# Editing a minibinder against an OmpA family protein

The target is an OmpA family protein from Gammaproteobacteria.

Target sequence: PTMASRLAATGITHSRLEGHTDNYGEDSYNEALSLKRANSVADAWAEGAHVPRSNLVTRGLGKKYPIASNDTAAGRAENRRVTVVISTP

Starting binder: SEILERARELFPEEEELISGDFEASLASSGNYIIDLDADGFLPPDELDDPDAPFNAERALYAILYSIRVLRMYRDEGDVDENGNVSFRYRPEQ

The predicted pose of the binder on its target:
Amino acid sequence: PTMASRLAATGITHSRLEGHTDNYGEDSYNEALSLKRANSVADAWAEGAHVPRSNLVTRGLGKKYPIASNDTAAGRAENRRVTVVISTP
Amino acid sequence: SEILERARELFPEEEELISGDFEASLASSGNYIIDLDADGFLPPDELDDPDAPFNAERALYAILYSIRVLRMYRDEGDVDENGNVSFRYRPEQ
Repeated sequence: PTMASRLAATGITHSRLEGHTDNYGEDSYNEALSLKRANSVADAWAEGAHVPRSNLVTRGLGKKYPIASNDTAAGRAENRRVTVVISTP
Repeated sequence: SEILERARELFPEEEELISGDFEASLASSGNYIIDLDADGFLPPDELDDPDAPFNAERALYAILYSIRVLRMYRDEGDVDENGNVSFRYRPEQ
């Protein structure tokens, strides 16, 4: 079975995906980049696992919510991420 | 690939996820929180290009793998104060 079919088999059909950047660049550019990252993951999920795209809410949060220091290369790499949130009732 | 082989070794009984484990998962509270490295899903020669295509197969594997890790963490009671479980998926490179 493919990775997409295995993901569909989990039964998880709804998620929020939030894109993030490091602090390099302008706010509007980073918001667009982070949204593109979140959309890329959501599009892959929806197409591959046959989940309605509208079940996957995406946001581009830019550089607003760092989780590591932007003063080091390692910290900036940590901030360049897509956060996938799956609610379980 | 090596990533796919590791996933098969860790999660050999995937058909159980469709039937019984799904309903048990729905009864749980809290969120699964997965952080995916943005850099790890671009081809190596395009790491600095924010417009480069995202590697969909690796992203799907990362999500699947992380869900299985998080289910294990929850089953072991390894949750935060709000009932959430978190995992950062890191590509081999």

However plausible they look, all structures and binding effects here are computed predictions, not measurements.

## The binder's strands and the helix beside them

The first mutant, p.Phe22His/p.Leu26Tyr, is predicted to impair binding relative to the starting binder, which remains the template (the best design so far). Binder Phe22 rests against target Thr10, a contact that histidine does not keep, although binder Arg71 now reaches that threonine. Position 26 has no lasting target contact with either side chain. Lost hydrophobic packing is a reasonable explanation, but the two edits cannot be separated.

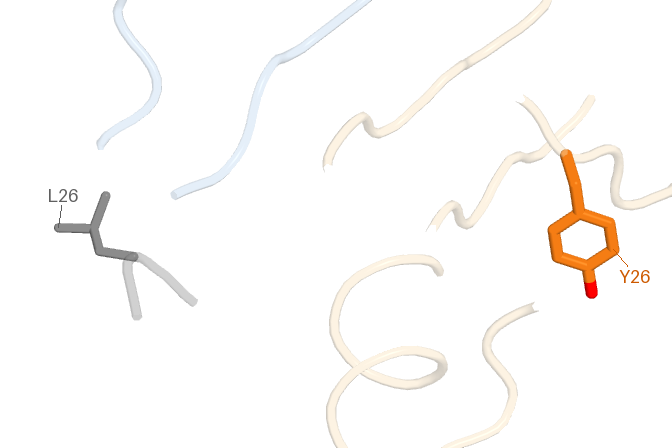
Binder edit p.Leu26Tyr, old side chain gray and new orange, with no target residue (blue where shown) near enough to draw. These views use one predicted model apiece and draw its polar contacts as dashes; the discussion ignores those that don't recur across predictions.

With p.Ser28Pro/p.Phe54Thr, predicted binding is essentially unchanged. Pro28, like the serine, only grazes the target's C-terminal end. Thr54 gives up the phenylalanine's packing against target Ser40 and Val41, but the binder shifts and its Leu42 covers those residues, which may compensate. Neither edit is kept.

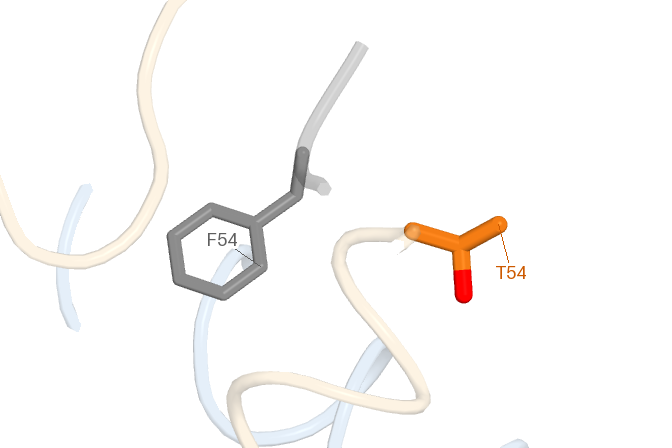
Binder edit p.Phe54Thr, with no target residue close enough to show.

The pair p.Ala27Leu/p.Ser28Lys is also predicted to be neutral and is dropped. Leu27 lies against target Thr88, where alanine had no stable contact, and Lys28 turns a glancing touch of Thr88 into a hydrogen bond involving the backbone. Extra contact at this edge seems to add little.

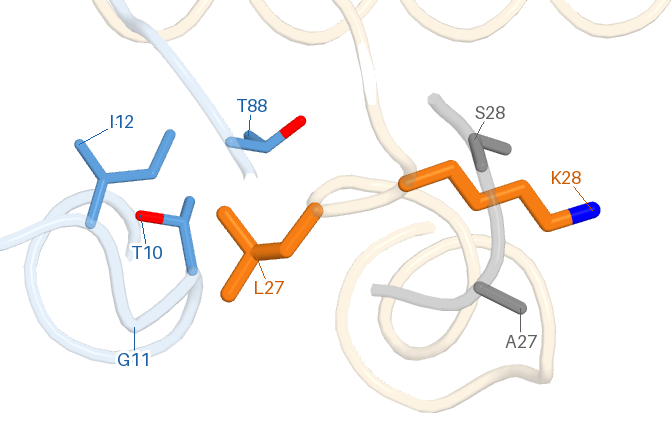
Binder edits p.Ala27Leu/p.Ser28Lys with target Thr10, Gly11, Ile12 and Thr88.

Next, p.Ile67Arg/p.Arg88Gln is predicted to impair binding severely. In the template, binder Ile67 sits against target Ile12 and Ile86, while binder Arg88 forms a salt bridge with target Glu78. The mutant cannot be placed reliably, so its contacts are unknown. Forcing a charge between isoleucines is a likely cost, though the change at 88 could contribute.

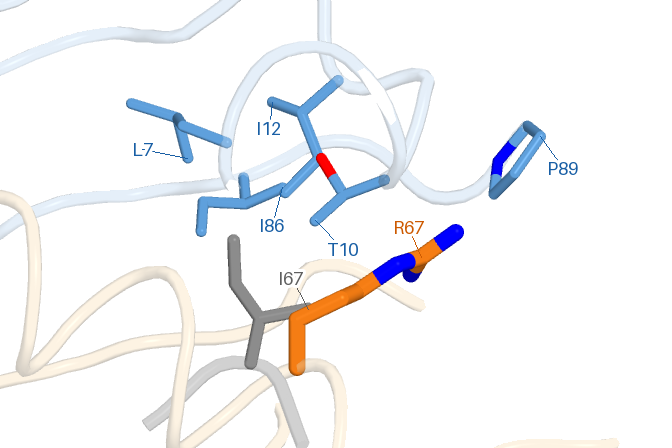
Binder edit p.Ile67Arg with target Leu7, Thr10, Ile12 and Ile86.

For p.Asp35Gly/p.Leu60Tyr, the prediction is greatly impaired binding, with no trustworthy bound arrangement. Binder Asp35 normally pairs with target Arg81 and hydrogen-bonds to target Thr83, and binder Leu60 nestles against target Ala4 and Trp45. Glycine removes those polar interactions and may loosen the strand, while tyrosine may be too bulky for the leucine's place.

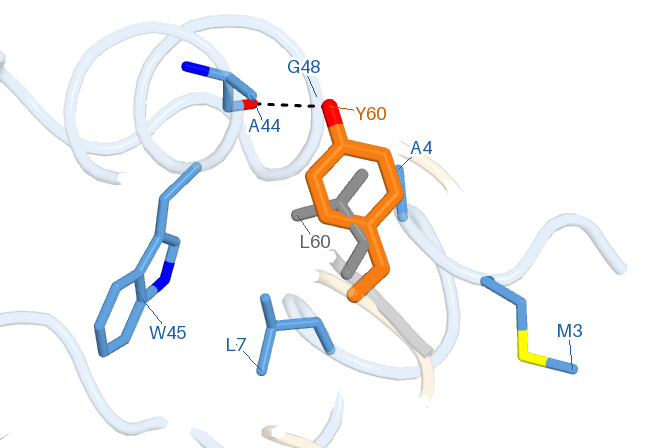
Binder edit p.Leu60Tyr with target Met3, Ala4, Leu7, Ala44 and Trp45.

Combining p.Asn31Trp/p.Phe54Glu is likewise predicted to impair binding heavily, and the complex is too uncertain to read. The template's Asn31 touches target Val85 and hydrogen-bonds to target Ser87, a spot where tryptophan might crowd. Losing the Phe54 ring was tolerated in the threonine mutant, so any cost at 54 more likely comes from placing a carboxylate near target Val41. The starting binder is still the template.

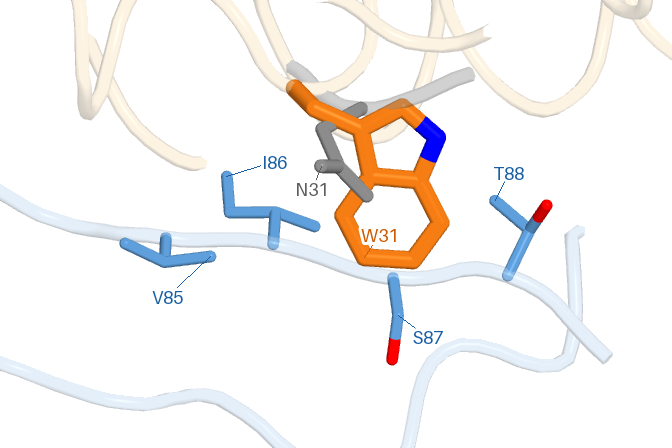
Binder edit p.Asn31Trp with target Val85, Ile86, Ser87 and Thr88.

## Around target Glu78 and Arg81

On its own, p.Arg88Glu is predicted to improve binding, and this mutant becomes the template. Binder Arg88 had a salt bridge and a hydrogen bond to target Glu78, but also lay near the positive target Arg81. Glu88 makes no persistent target contact. The binder settles differently: its Asn31 moves from target Val85 to Ile86 and Ser87, its Leu36 gains packing on target Val82, and its Arg90 lets go of target Glu78. Relief of repulsion or the new seating may outweigh the lost salt bridges in this background.

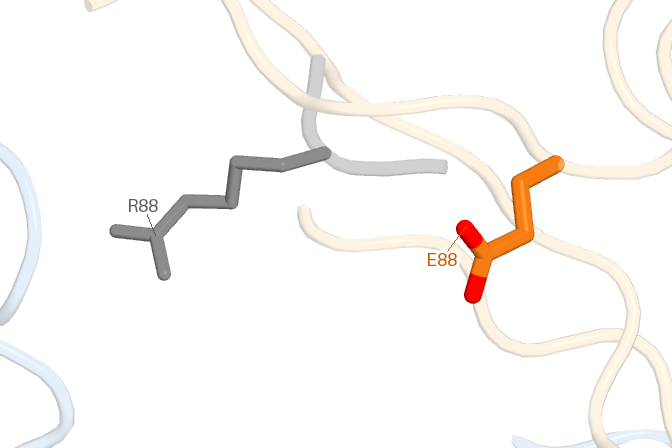
Binder edit p.Arg88Glu, with no target residue within drawing range.

Against this template, p.Asp37Glu/p.Pro50Ala makes no appreciable difference to predicted binding and is not retained. The longer Glu37 reaches target Glu78, whereas aspartate only brushed target Arg80 and Arg81. Binder position 50 trades target Tyr29 for Leu33, and some packing on target Val41 and Val82 disappears elsewhere. Gains and losses may cancel.

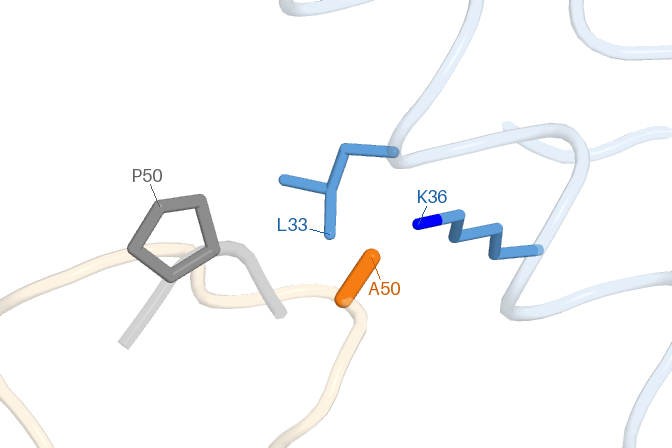
Binder edit p.Pro50Ala with target Leu33 and Lys36.

## The hydrophobic face and the paired strand

Predicted binding holds level with p.Leu60Ile/p.Arg74Tyr, so the template stays. Ile60 keeps the leucine's current partners, target Met3, Ala44 and Trp45, and adds Val41, as suits a similar aliphatic side chain on a greasy surface. Tyr74 loses the arginine's hydrogen bond to target Thr88 without an evident net cost.

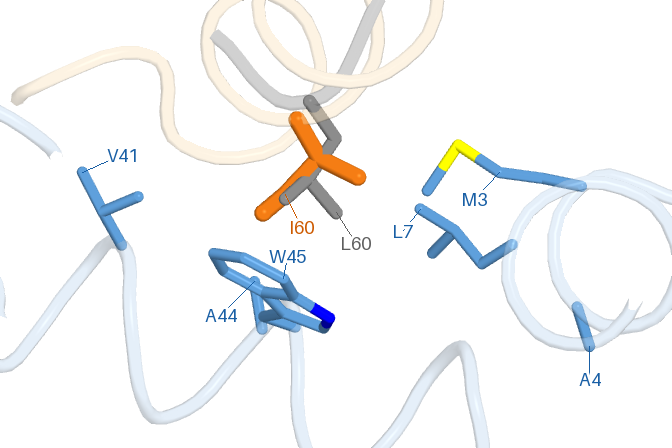
Binder edit p.Leu60Ile with target Met3, Val41, Ala44 and Trp45.

The mutant p.Tyr32Phe/p.Gly83Asp is expected to bind about as well as the template and is set aside. Phe32 loses packing on target Ile86 but retains the backbone hydrogen bond to it, which needs no hydroxyl, and still leans on target Thr88. Binder position 83 has no regular target partner before or after.

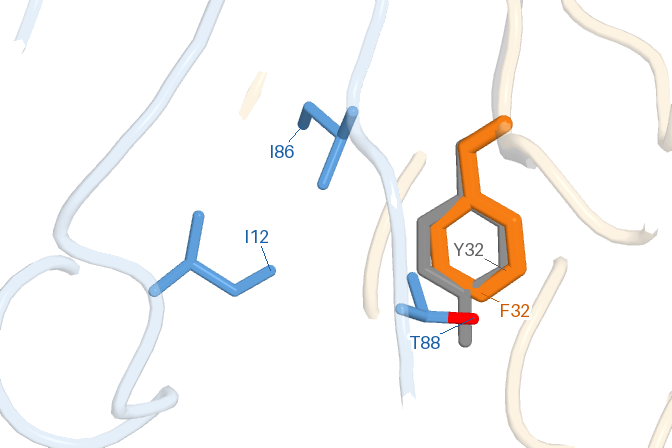
Binder edit p.Tyr32Phe with target Ile12, Ile86 and Thr88.

Introducing p.Leu17Phe/p.Leu36Lys is predicted to impair binding drastically, leaving no dependable model of the complex. Binder Leu17 only skims target Arg6, whereas binder Leu36 pairs its backbone with target Val82 and packs against Val82 and Val84. A lysine stripped of water among those valines is the natural suspect, although Phe17 is not tested alone.

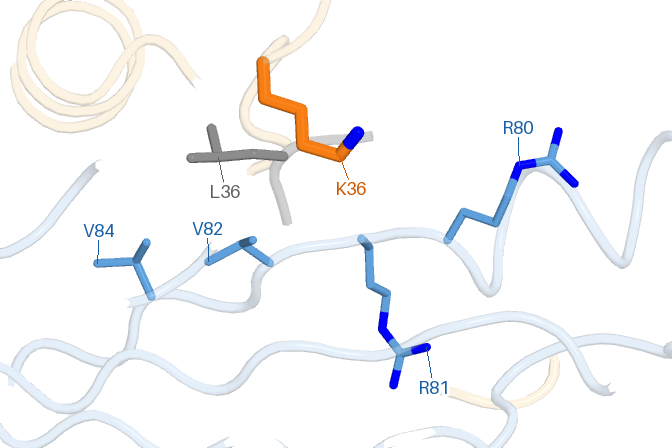
Binder edit p.Leu36Lys, overlaid on the template's pose, with target Arg80, Arg81, Val82 and Val84.

Introducing p.Asp37Phe/p.Asp78Leu is predicted to improve binding, and both edits join Glu88 in the template. Where Asp37 hardly met the target, Phe37 lies against target Glu78 and Arg81. Long charged side chains offer methylene groups, and arginine a flat face, on which a ring can rest. Binder position 78 forms no steady contact either way, which points toward Phe37, but no mutant isolates it.

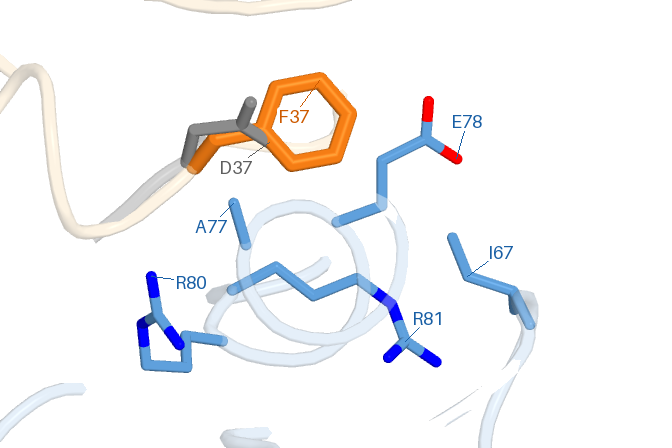
Binder edit p.Asp37Phe with target Ile67, Ala77, Glu78, Arg80 and Arg81.

## Charged and polar positions around the rim

The single edit p.Glu14Phe is predicted to impair binding sharply. Binder Glu14 forms a salt bridge with target Arg6, and phenylalanine offers no stable contact in its place. Other contacts rearrange too, with binder Ile67 leaving target Thr10 and binder Arg74 leaving target Thr88. The charge pair probably helps hold the binder against the target's first helix.

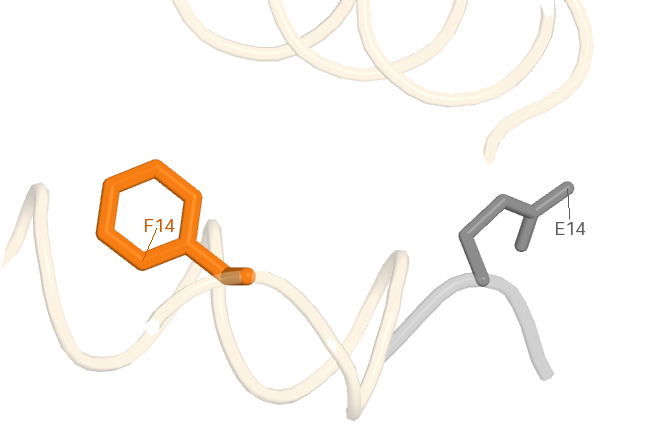
Binder edit p.Glu14Phe, with no target residue near enough to appear.

As the pair p.Glu14Phe/p.Glu92Ser, the edit is again predicted to impair binding by a wide margin. The bridge to target Arg6 is gone, and binder position 92 has no firm target contact as glutamate or serine. The added edit provides no rescue, and the template keeps Glu14.

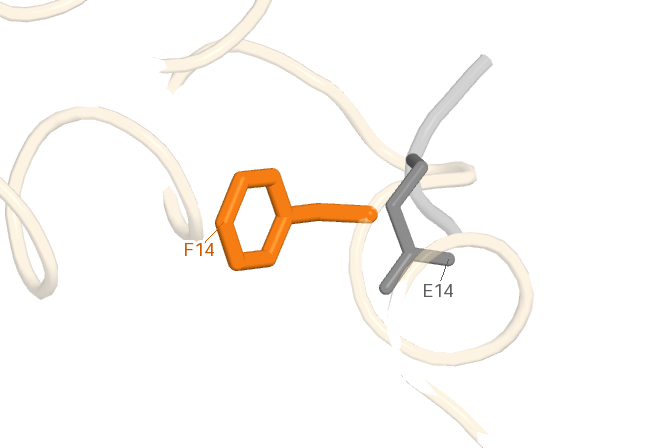
Binder edit p.Glu14Phe in the double mutant, with no target residue close enough to draw.

Little changes in predicted binding with p.Glu16Ile/p.Glu88Arg, which is not adopted. Binder position 16 stays out of steady contact, and the restored Arg88 regains its salt bridge to target Glu78. Undoing the earlier edit thus carries no clear penalty alongside Ile16, Phe37 and Leu78. The benefit of Glu88 may depend on context, in a way the contacts do not explain.

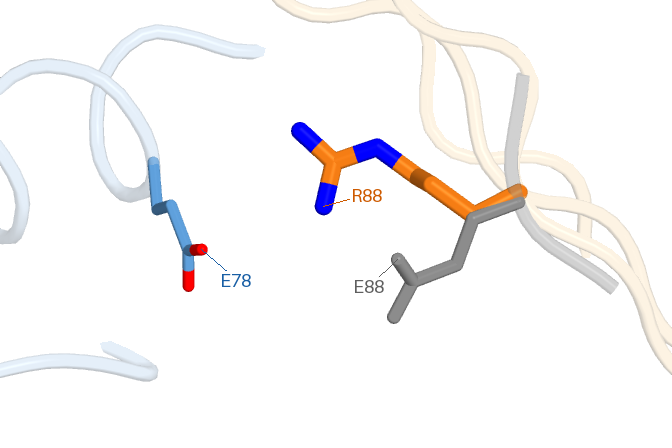
Binder edit p.Glu88Arg with target Glu78.

The combination p.Asn31Lys/p.Asp35Ala leaves predicted binding about where it was, and the template stands. Lys31 keeps contact with target Ser87 but not Ile86. Ala35 loses the links to target Arg81 and Thr83 and just grazes Val82. Those links look dispensable here, suggesting that p.Asp35Gly/p.Leu60Tyr suffered more from glycine's flexibility or tyrosine's bulk.

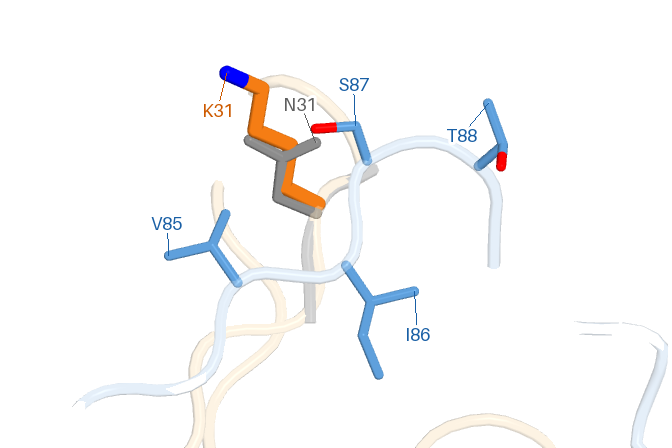
Binder edit p.Asn31Lys with target Val85, Ile86, Ser87 and Thr88.

For p.Arg68Glu, no real change in binding is predicted, and the edit is left out. Binder Arg68 has no consistent target partner and glutamate scarcely reaches target Thr10, so there is apparently little for the charge reversal to alter.

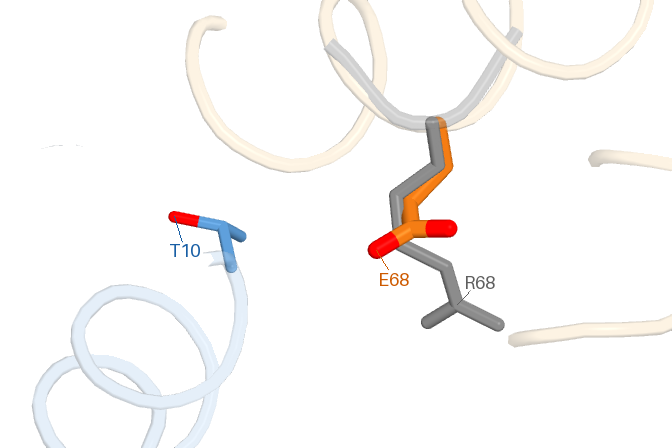
Binder edit p.Arg68Glu with target Thr10.

## What the target wants from a binder

The best design overall carries p.Asp37Phe/p.Asp78Leu/p.Arg88Glu. It is predicted to bind better than the starting binder, with a confidently modelled interface.

Final binder: SEILERARELFPEEEELISGDFEASLASSGNYIIDLFADGFLPPDELDDPDAPFNAERALYAILYSIRVLRMYRDEGLVDENGNVSFEYRPEQ

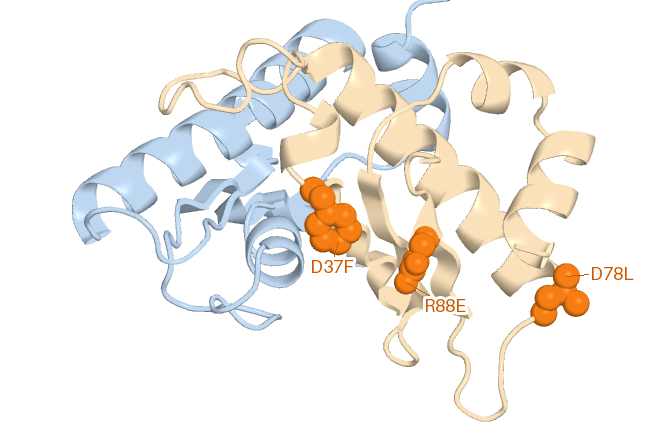
The final complex, target pale blue and binder pale orange, with side chains that differ from the start as orange spheres.

The predictions favor backbone pairing from binder Tyr32, Ile34, Leu36 and Ala38 to target Ile86, Val84, Val82 and Arg80, respectively. Alongside it they favor aliphatic side chains: binder Leu36 against target Val84, leucine or isoleucine at 60 against target Trp45, and binder Ile67 against target Ile12 and Ile86. At the rim, they favor glutamate at 14 facing target Arg6 and probably an aromatic ring at 37 over target Glu78 and Arg81. Binder Glu88 helps in the starting background, though arginine is tolerated later.

The clearest thing to avoid is losing the Glu14 salt bridge. Charges at binder positions 36, 54 or 67, large aromatics at 31 or 60, and glycine at 35 are also suspect, although each appears only in a double mutant. Extra contacts near target Thr88 bring no predicted gain.